Our target is an immunity protein Imm33 domain-containing protein, with this sequence: MTKKFFLSADQIAPIFPDLGGCLATDRIVVDGQRVGYMYRTKPIRPEDSGWRFFAGDEDEAYMAVQSHHDVYQVNTILNYDPSILPFIDAEIGSKFERDEEGDFVLLDEEA

Our starting design is an antibody Fv, numbered sequentially along each chain: VH: QVQLQQSGPRLVRPSQTLSLTCAISGDSLGADLDILSWIRQSPSRGLEWLGRTFANYPSKNYYAVSVKSRITVNPDTSRNQFTLQLNSVTPEDTALYYCARFTLGIGSGRINYYWGQGTLVTVSS VL: QSALTQPASVSGSPGQSITISCTGTSSEIGDYSFVSWYQQHPDKAPKVLLYDGRPASSGVSSRFSGSKSGNTASLTISGLQAEDQADYHCSSTPSLDNTVFGGGTKLTVL

Modelled complex:
Amino acid sequence: MTKKFFLSADQIAPIFPDLGGCLATDRIVVDGQRVGYMYRTKPIRPEDSGWRFFAGDEDEAYMAVQSHHDVYQVNTILNYDPSILPFIDAEIGSKFERDEEGDFVLLDEEA
Amino acid sequence: QVQLQQSGPRLVRPSQTLSLTCAISGDSLGADLDILSWIRQSPSRGLEWLGRTFANYPSKNYYAVSVKSRITVNPDTSRNQFTLQLNSVTPEDTALYYCARFTLGIGSGRINYYWGQGTLVTVSS
Amino acid sequence: QSALTQPASVSGSPGQSITISCTGTSSEIGDYSFVSWYQQHPDKAPKVLLYDGRPASSGVSSRFSGSKSGNTASLTISGLQAEDQADYHCSSTPSLDNTVFGGGTKLTVL
Repeated sequence: MTKKFFLSADQIAPIFPDLGGCLATDRIVVDGQRVGYMYRTKPIRPEDSGWRFFAGDEDEAYMAVQSHHDVYQVNTILNYDPSILPFIDAEIGSKFERDEEGDFVLLDEEA
Repeated sequence: QVQLQQSGPRLVRPSQTLSLTCAISGDSLGADLDILSWIRQSPSRGLEWLGRTFANYPSKNYYAVSVKSRITVNPDTSRNQFTLQLNSVTPEDTALYYCARFTLGIGSGRINYYWGQGTLVTVSS
Repeated sequence: QSALTQPASVSGSPGQSITISCTGTSSEIGDYSFVSWYQQHPDKAPKVLLYDGRPASSGVSSRFSGSKSGNTASLTISGLQAEDQADYHCSSTPSLDNTVFGGGTKLTVL
């Protein structure tokens, strides 16, 4: 399946290419929205960073469509939204969303 | 035209704190994603990365293992500058210190590198 | 901290091509790692030449090119000129808490 990406291949610079793979939704890579919600889960293979990126407006119906998300290099998502970089080494289990100022804040796990 | 101008003392006594400032002109610190670093250079160690921080996320600091217990890098976007503090210096901290700025343009993939002019700091009695 | 391995010195005559190597461990230099190259003239700050094989600015001569194979990055300078006489450093950033430099290579233009 060929998507029409918001950024073309020649717009993807190698910012930090050795960060592994991730999952991201089409809200980011097709629609050009910035990351609004992200979490790091246990990697399922050596090349998986564990990162999962969302614009934050994806409802359950959107997420149920399997073609609305895919695997990318973390470096690709960095080109769409460099503001994820300060958080990219967060521990497995970390979850972030933007506050009212637009800055990422760590979400507490339900204890 | 973006420039990084360094300032600070050139002589520091052993056990004191080395403090250096790097001021940015020609651009606003924090408008894009700014990665702010300090690097030093000596004949015995060559170029040595000391640490980095993010202008927009000053609590996100990364320091080299060799100096981690003694170093602080602080951005100050209101003064368009960032600082290095290195505590408890010894003569082995004598080096030419550089600040550096790596800027990532939001939504464009633009990358820019800037280095300061260098400050030779001597640690001696 | 580890250092990337570079030859201590290389030399060449004007008009020749020379290559400077930069070798690290697999965790320092790999298929997806970026390697930067710096030129440093005496008493000057390092100037970035290449970022992941690309010129760092439009002012960098096309005579400078980079490549990477396995755990070794290479800087090639073609059409060597007297002004190329300088120290050359490589660096890699394998993680946010680590940037490593090579020991540097002194290029002499004979």

Every structure and every change in binding described here is a computed prediction, not a laboratory measurement.

Let's begin with the starting design as our baseline and make two replacements, VL T93W+P94F. The pair is predicted to be tolerated, with no real gain or loss. VL T93 rests against the target's F16, and the larger tryptophan extends to I15 and P17 as well. VL P94 has no steady partner, and phenylalanine there only grazes the target's P17 and D18. Covering more surface brings no evident reward here, so we keep the baseline.

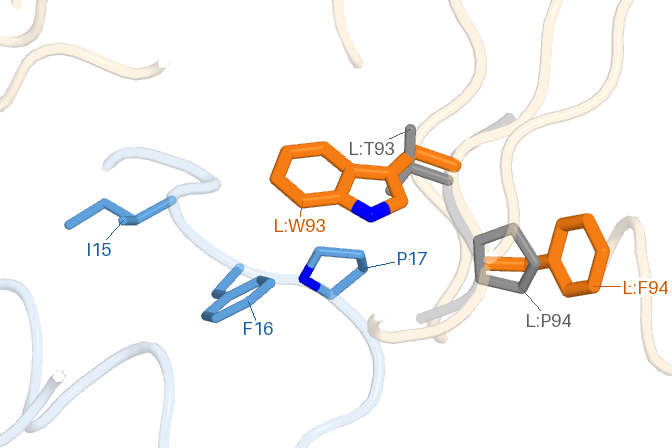
VL T93W+P94F beside target I15, F16 and P17, with the old binder laid onto the new pose; old side chains are gray, new ones orange and target residues blue. Only one of the repeated predictions is pictured each time, with dashes for its possible hydrogen bonds; only those that persist from model to model count as bonds in the text.

Next comes VH F54W + VL P94V, which is expected to hurt badly. In the baseline, VH F54 lies against the target's L85 and P86, while the variant cannot be placed on the target with confidence. Tryptophan may be too bulky for that spot, or losing proline may disturb the VL loop. We can't separate the two, and neither is kept.

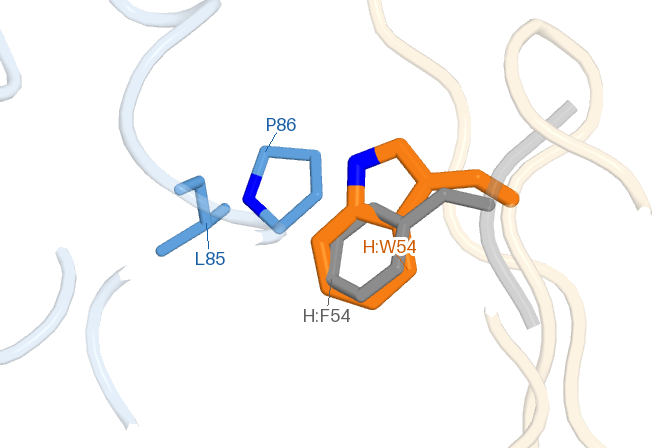
VH F54W, shown with target L85 and P86.

In round three, VH K60F+G107K is predicted to be severely damaging. VH K60 originally contacts the target's P86, and VH G107 sits just within reach of its L7, N79, Y80 and P82. The variant has no reliable pose from which to read new contacts. Perhaps a long, charged side chain fits poorly where glycine sat, but the phenylalanine could equally be responsible.

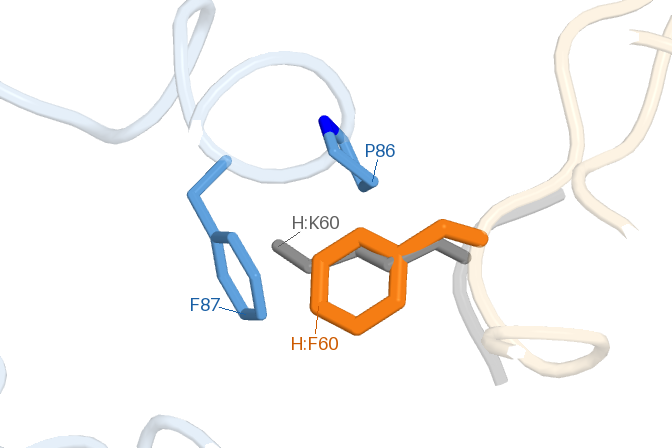
VH K60F near target P86 and F87.

Now take VL P94N on its own. The modelled interaction gets much weaker, and the binder's placement becomes uncertain. Contacts don't explain this, since the proline has no lasting contact with the target. Proline restricts the backbone, so loop shape may matter, although the position accepts phenylalanine alongside VL T93W in round one. The proline stays.

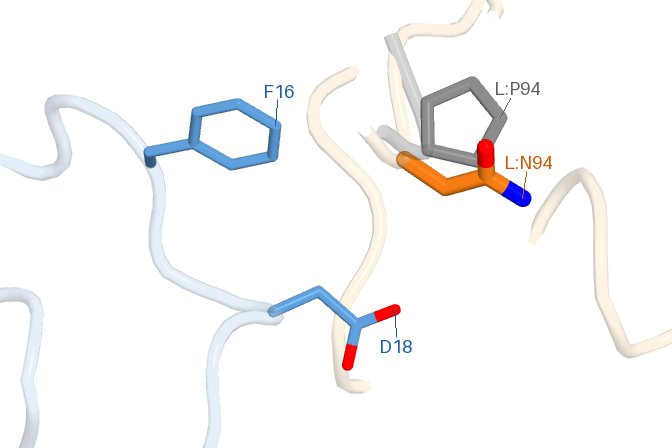
VL P94N laid onto the earlier design's pose, with target F16 and D18.

We move to CDR-H1 with VH L33K, and the modelled interaction is essentially unchanged. Leucine leans on the target's P82 and P86, whereas lysine only brushes P82. Meanwhile, neighbouring VH D32 settles against the target's S83, which may offset the loss. With no net advantage, the baseline stands.

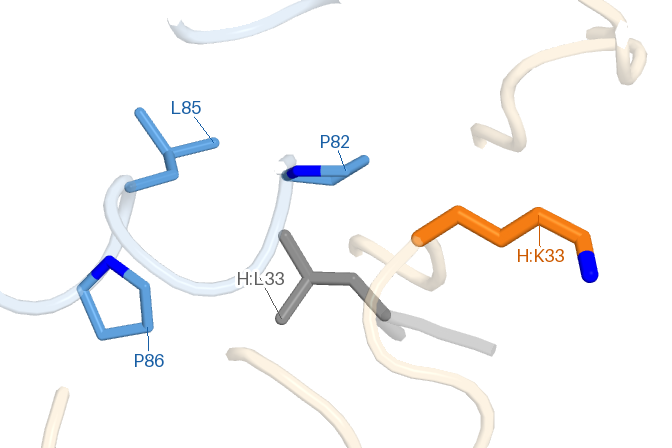
VH L33K with target P82, L85 and P86.

At the same position, VH L33V is expected to help. The shorter, branched valine keeps the contact with the target's P82 and trades P86 for S83. A compact nonpolar side chain plausibly sits well at this end of the target's helix, given the binder residues now around it. We carry valine forward into a new baseline.

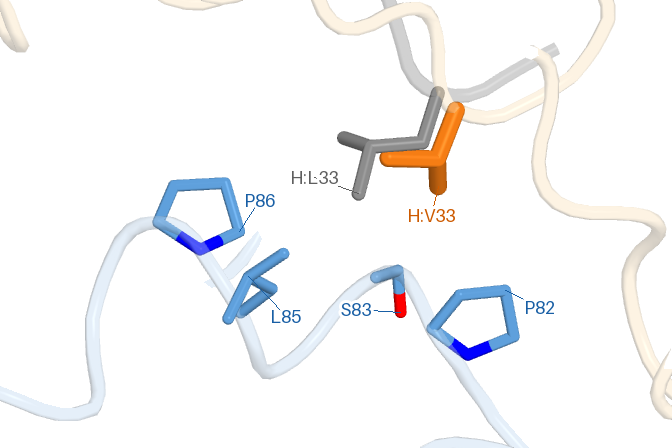
VH L33V among target P82, S83, L85 and P86.

Round seven brings VH N56K+L104F, a combination predicted to be advantageous. VH N56 has no steady contact, and lysine there merely skims the target's D103. More happens in CDR-H3, where VH L104 touches the target's I15 and P82, and phenylalanine keeps both while reaching A13 and N79. Around it, VH F102 meets target I15, VH G107 makes a backbone hydrogen bond to target Q11, and VH D32 takes over from VH V33 against target S83. The broad ring probably fills this patch better, though this round alone cannot divide the credit. Both replacements join the baseline.

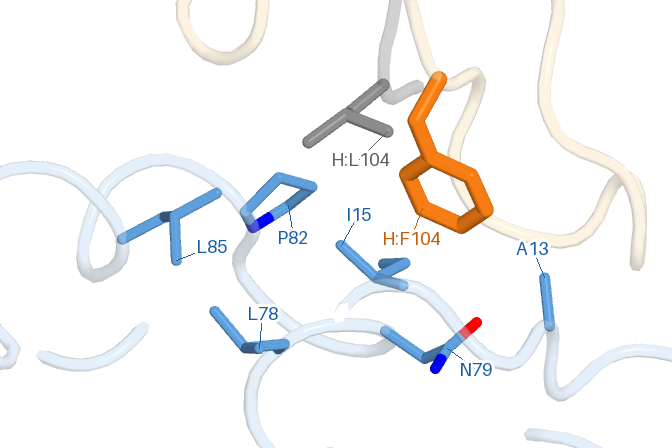
VH L104F with target A13, I15, L78, N79, P82 and L85.

From there we try VH R110Y + VL L96I, and the pair is predicted to be tolerated, no better and no worse. Whether arginine or tyrosine, VH position 110 only grazes the target's A13. Isoleucine at VL position 96 preserves leucine's contact with the target's F16 and adds L85. One replacement is peripheral and the other conservative, which may explain the tie. Neither is adopted.

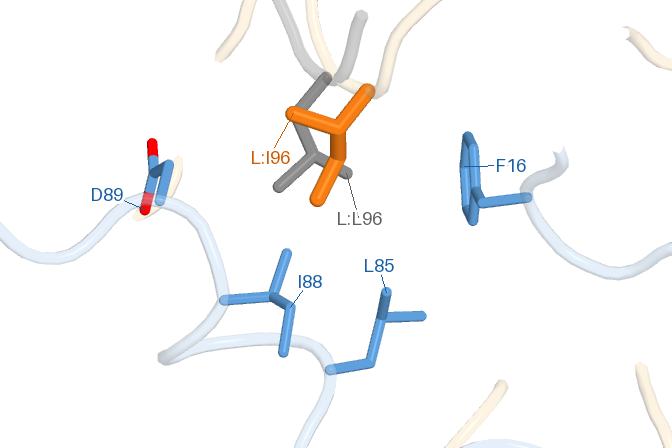
VL L96I beside target F16, L85, I88 and D89.

What about VL L96E? This one is expected to hurt a great deal. Leucine lies against the target's F16, but with glutamate no dependable arrangement of the complex emerges. A reasonable inference is that a carboxylate, which is costly to take out of water, is a poor substitute for a hydrocarbon beside that ring.

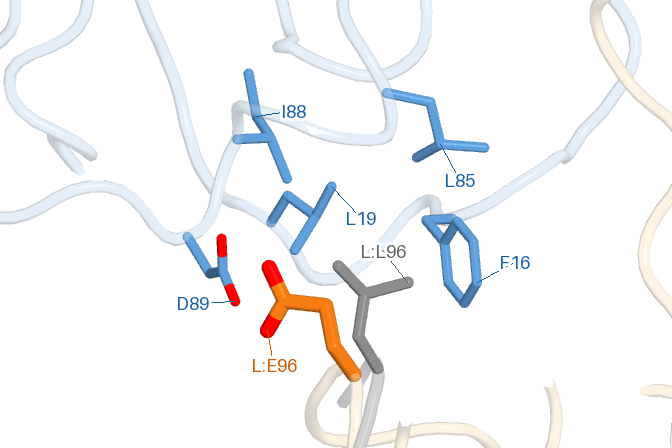
VL L96E with target F16, L19, L85, I88 and D89.

With the opposite charge, VL L96R, the modelled interaction again gets far weaker than the baseline's. Yet the local contacts look attractive: arginine retains the target's F16, reaches L19 and I88, and forms a salt bridge with D89. Look elsewhere, though, and VH D32, F102 and F104 lose their respective contacts with target S83, I15 and N79. Accommodating arginine may shift the binder at the expense of VH. We keep the leucine.

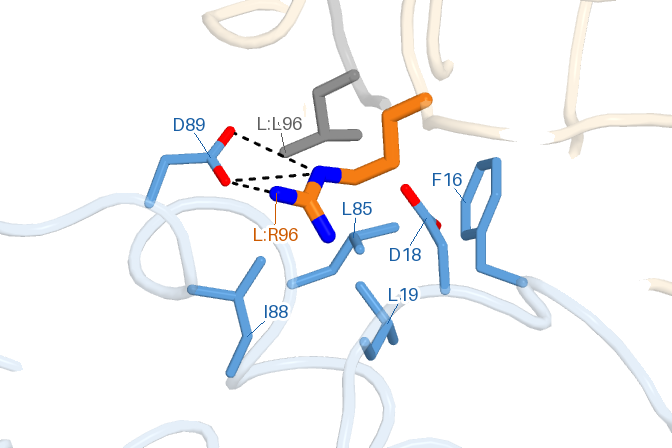
VL L96R among target F16, D18, L19, L85, I88 and D89.

Back in CDR-H3, VH F104M is predicted to be highly damaging. Methionine still touches the target's I15 and P82, but gives up A13 and N79. The backbone hydrogen bonds from VH G107 and G109 to target Q11 disappear too, and target S83 passes from VH D32 back to VH V33. Because VH K56 is still present, this round isolates position 104. Methionine shows the same limited reach as leucine, suggesting that the rigid ring both covers the patch and positions the loop. Phenylalanine stays.

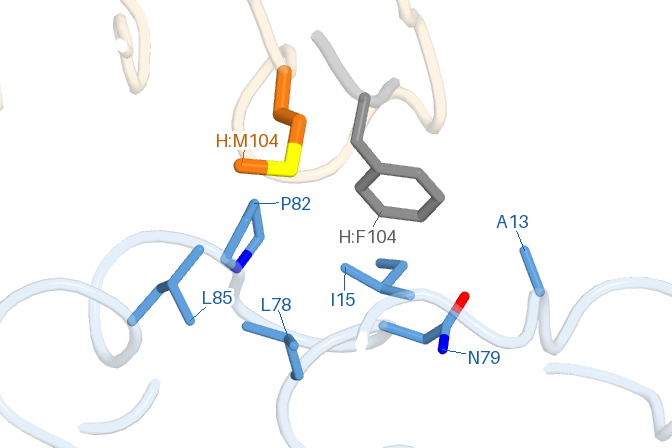
VH F104M with target A13, I15, L78, N79, P82 and L85.

Round twelve is VH V33L, a return to the starting residue, and the modelled interaction gets stronger. Valine here contacts only the target's P82, while leucine adds L85. VH D32 gains a salt bridge with target R34, and VL F34 gains contact with target F16 and a backbone hydrogen bond to D18, although VH K60 loses a salt bridge with target D89. Notice that this reverses the preference of round six. The difference is VH N56K+L104F, so the best side chain at VH position 33 appears to depend on its surroundings, perhaps because it shares target P82 with VH F104. This variant becomes the baseline.

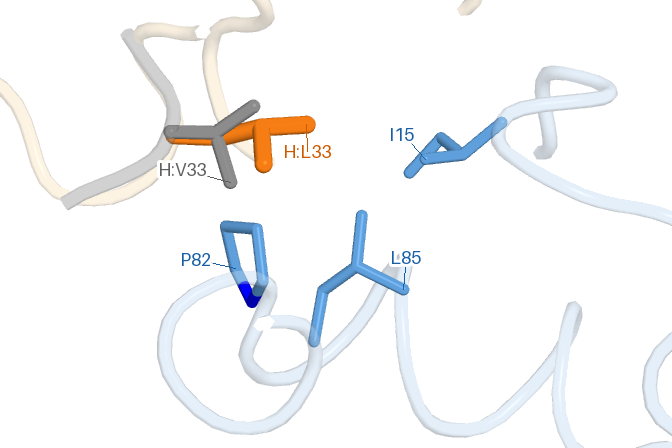
VH V33L next to target I15, P82 and L85.

Next, VH G109S + VL S33Y is expected to hurt. VH G109 makes a backbone-to-backbone hydrogen bond with the target's Q11; serine loses it and only brushes D10 and A13. The bonds from VH G107 to target Q11 and from VL R54 to the backbone of target I12 also go. The VL tyrosine, by contrast, keeps its position's backbone bond to target D18 and nestles against that residue. The contacts point toward the lost glycine, without proving it, and we drop both replacements.

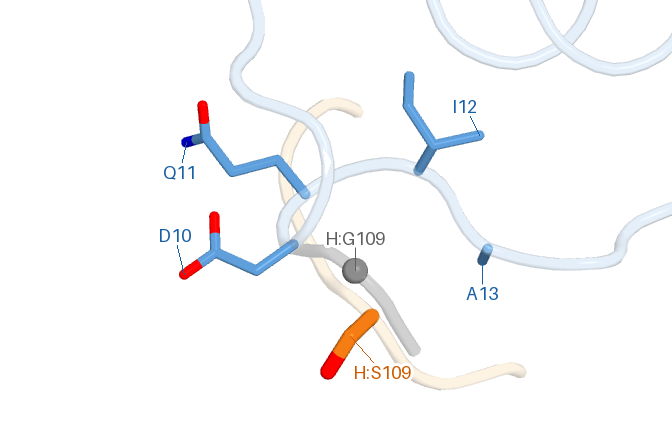
VH G109S along target D10, Q11, I12 and A13.

In CDR-L3, VL T93Y+L96R is predicted to be very damaging. Tyrosine adds the target's P17 to threonine's contact with F16. Arginine keeps target F16, exchanges L85 for D18, L19 and I88, bridges to the charges of D18 and D89, and makes a backbone hydrogen bond to D18. However, VH D32 loses target R34, VH I111 loses target I15, and VL S33 loses its bond to target D18. As in round ten, local gains come with losses elsewhere, and the tyrosine offers no rescue.

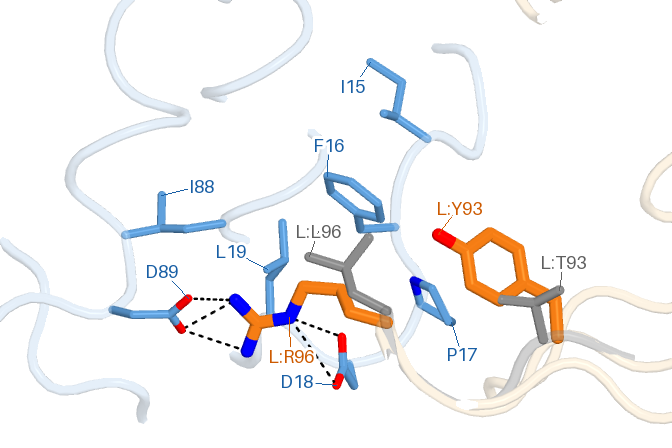
VL T93Y+L96R with target I15, F16, P17, D18, L19, I88 and D89, the old binder laid onto the new pose.

With VH G107H alone, the modelled interaction gets weaker. Glycine makes a backbone hydrogen bond to the target's Q11, whereas histidine finds no stable partner. VH G109 also lets go of Q11, and VL S33 and F34 lose their bonds to target D18. New contacts from VH I111 and VL F34 to target P14 evidently don't compensate. Glycine may allow a loop shape that larger residues disfavor, which would also fit round three. We retain it.

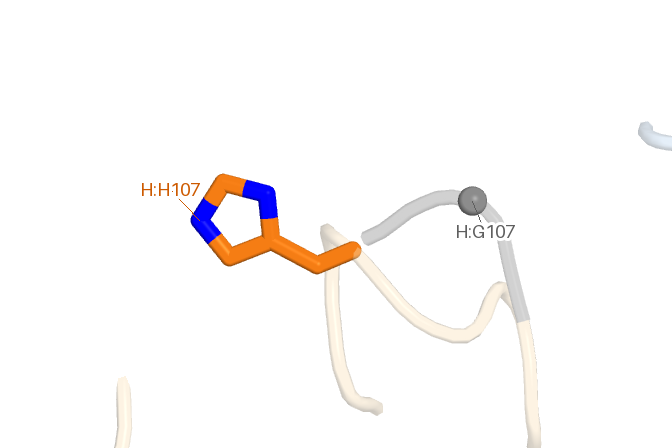
VH G107H, with the old binder laid onto the new pose and no target residue near enough to draw.

Now consider VH L33M+I106L, which is predicted to be damaging. Methionine keeps leucine's contacts with the target's P82 and L85 and adds I15. At VH position 106, leucine holds on to target P82 but swaps R34 for Y80. Across the interface, VL F34 loses target F16 and its bond to D18, and VL Y51 loses its bond to the backbone of target I15. Even exchanges among nonpolar residues seem able to alter how the Fv sits, though we can't say which one matters. The baseline holds.

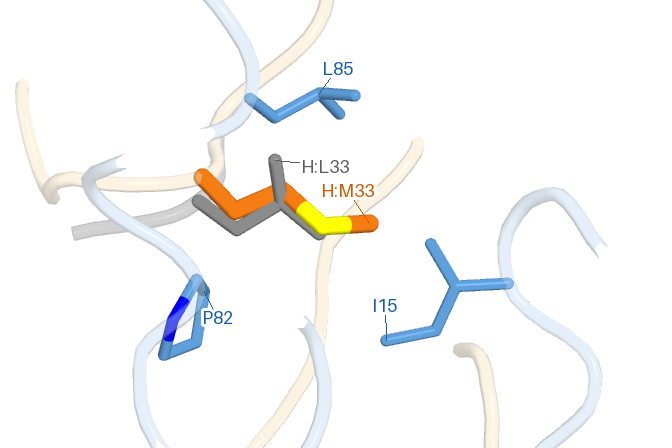
VH L33M beside target I15, P82 and L85.

With VH I106T + VL S33N, the modelled interaction gets much weaker. Isoleucine spans the target's R34 and P82, while the smaller, more polar threonine reaches only P82. Asparagine touches target D18 but lacks serine's backbone hydrogen bond to it. Also lost are the VH D32 salt bridge to target R34, the VH F104 contact with target A13, and the VH G109 bond to target Q11. Either replacement could contribute, and neither is carried forward.

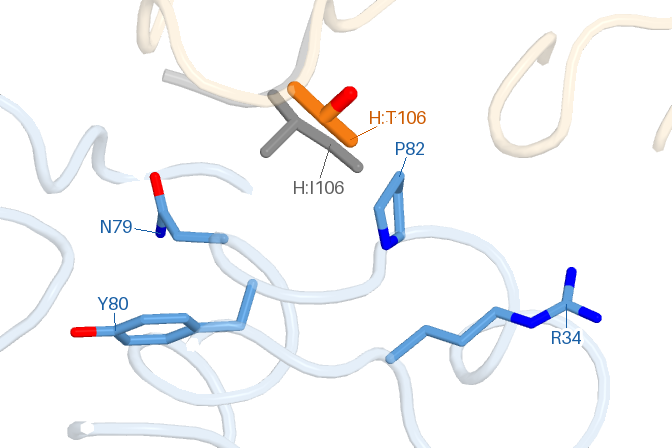
VH I106T with target R34, N79, Y80 and P82.

The best design overall is therefore the baseline from round twelve, which differs from the start only by VH N56K+L104F. Its interface is modelled with confidence, and its predicted interaction is far stronger than the starting design's. Here is its sequence: VH: QVQLQQSGPRLVRPSQTLSLTCAISGDSLGADLDILSWIRQSPSRGLEWLGRTFAKYPSKNYYAVSVKSRITVNPDTSRNQFTLQLNSVTPEDTALYYCARFTFGIGSGRINYYWGQGTLVTVSS VL: QSALTQPASVSGSPGQSITISCTGTSSEIGDYSFVSWYQQHPDKAPKVLLYDGRPASSGVSSRFSGSKSGNTASLTISGLQAEDQADYHCSSTPSLDNTVFGGGTKLTVL

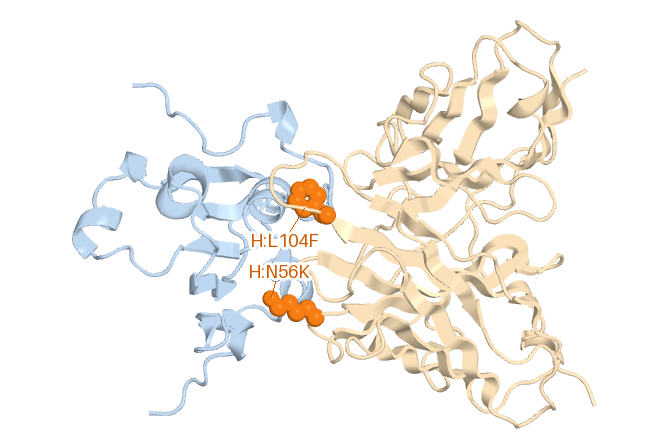
The whole final complex, with the target pale blue, the binder pale orange and the side chains of VH N56K+L104F as orange spheres.

So what does this target want from a binder? The predictions favor well-fitted nonpolar side chains over its I15, F16, P82, L85 and P86. The clearest case is phenylalanine at VH position 104, reaching from target A13 and I15 across to N79 and P82. With that ring present, leucine is preferred to valine at VH position 33, and VL position 96 suits leucine or isoleucine against target F16. VH F54 and I106 also cover this surface, although neither is tested alone.

Around that core, the predictions favor keeping the polar links: glycines at VH positions 107 and 109 for backbone bonds to target Q11, VL S33 and F34 bonding to target D18, and VH D32 pairing with target R34. They disfavor either charge at VL position 96, methionine at VH position 104, bulk at VH position 107, and asparagine in place of VL P94. Above all, they warn against gaining contacts at one residue while the rest of the interface loses its fit.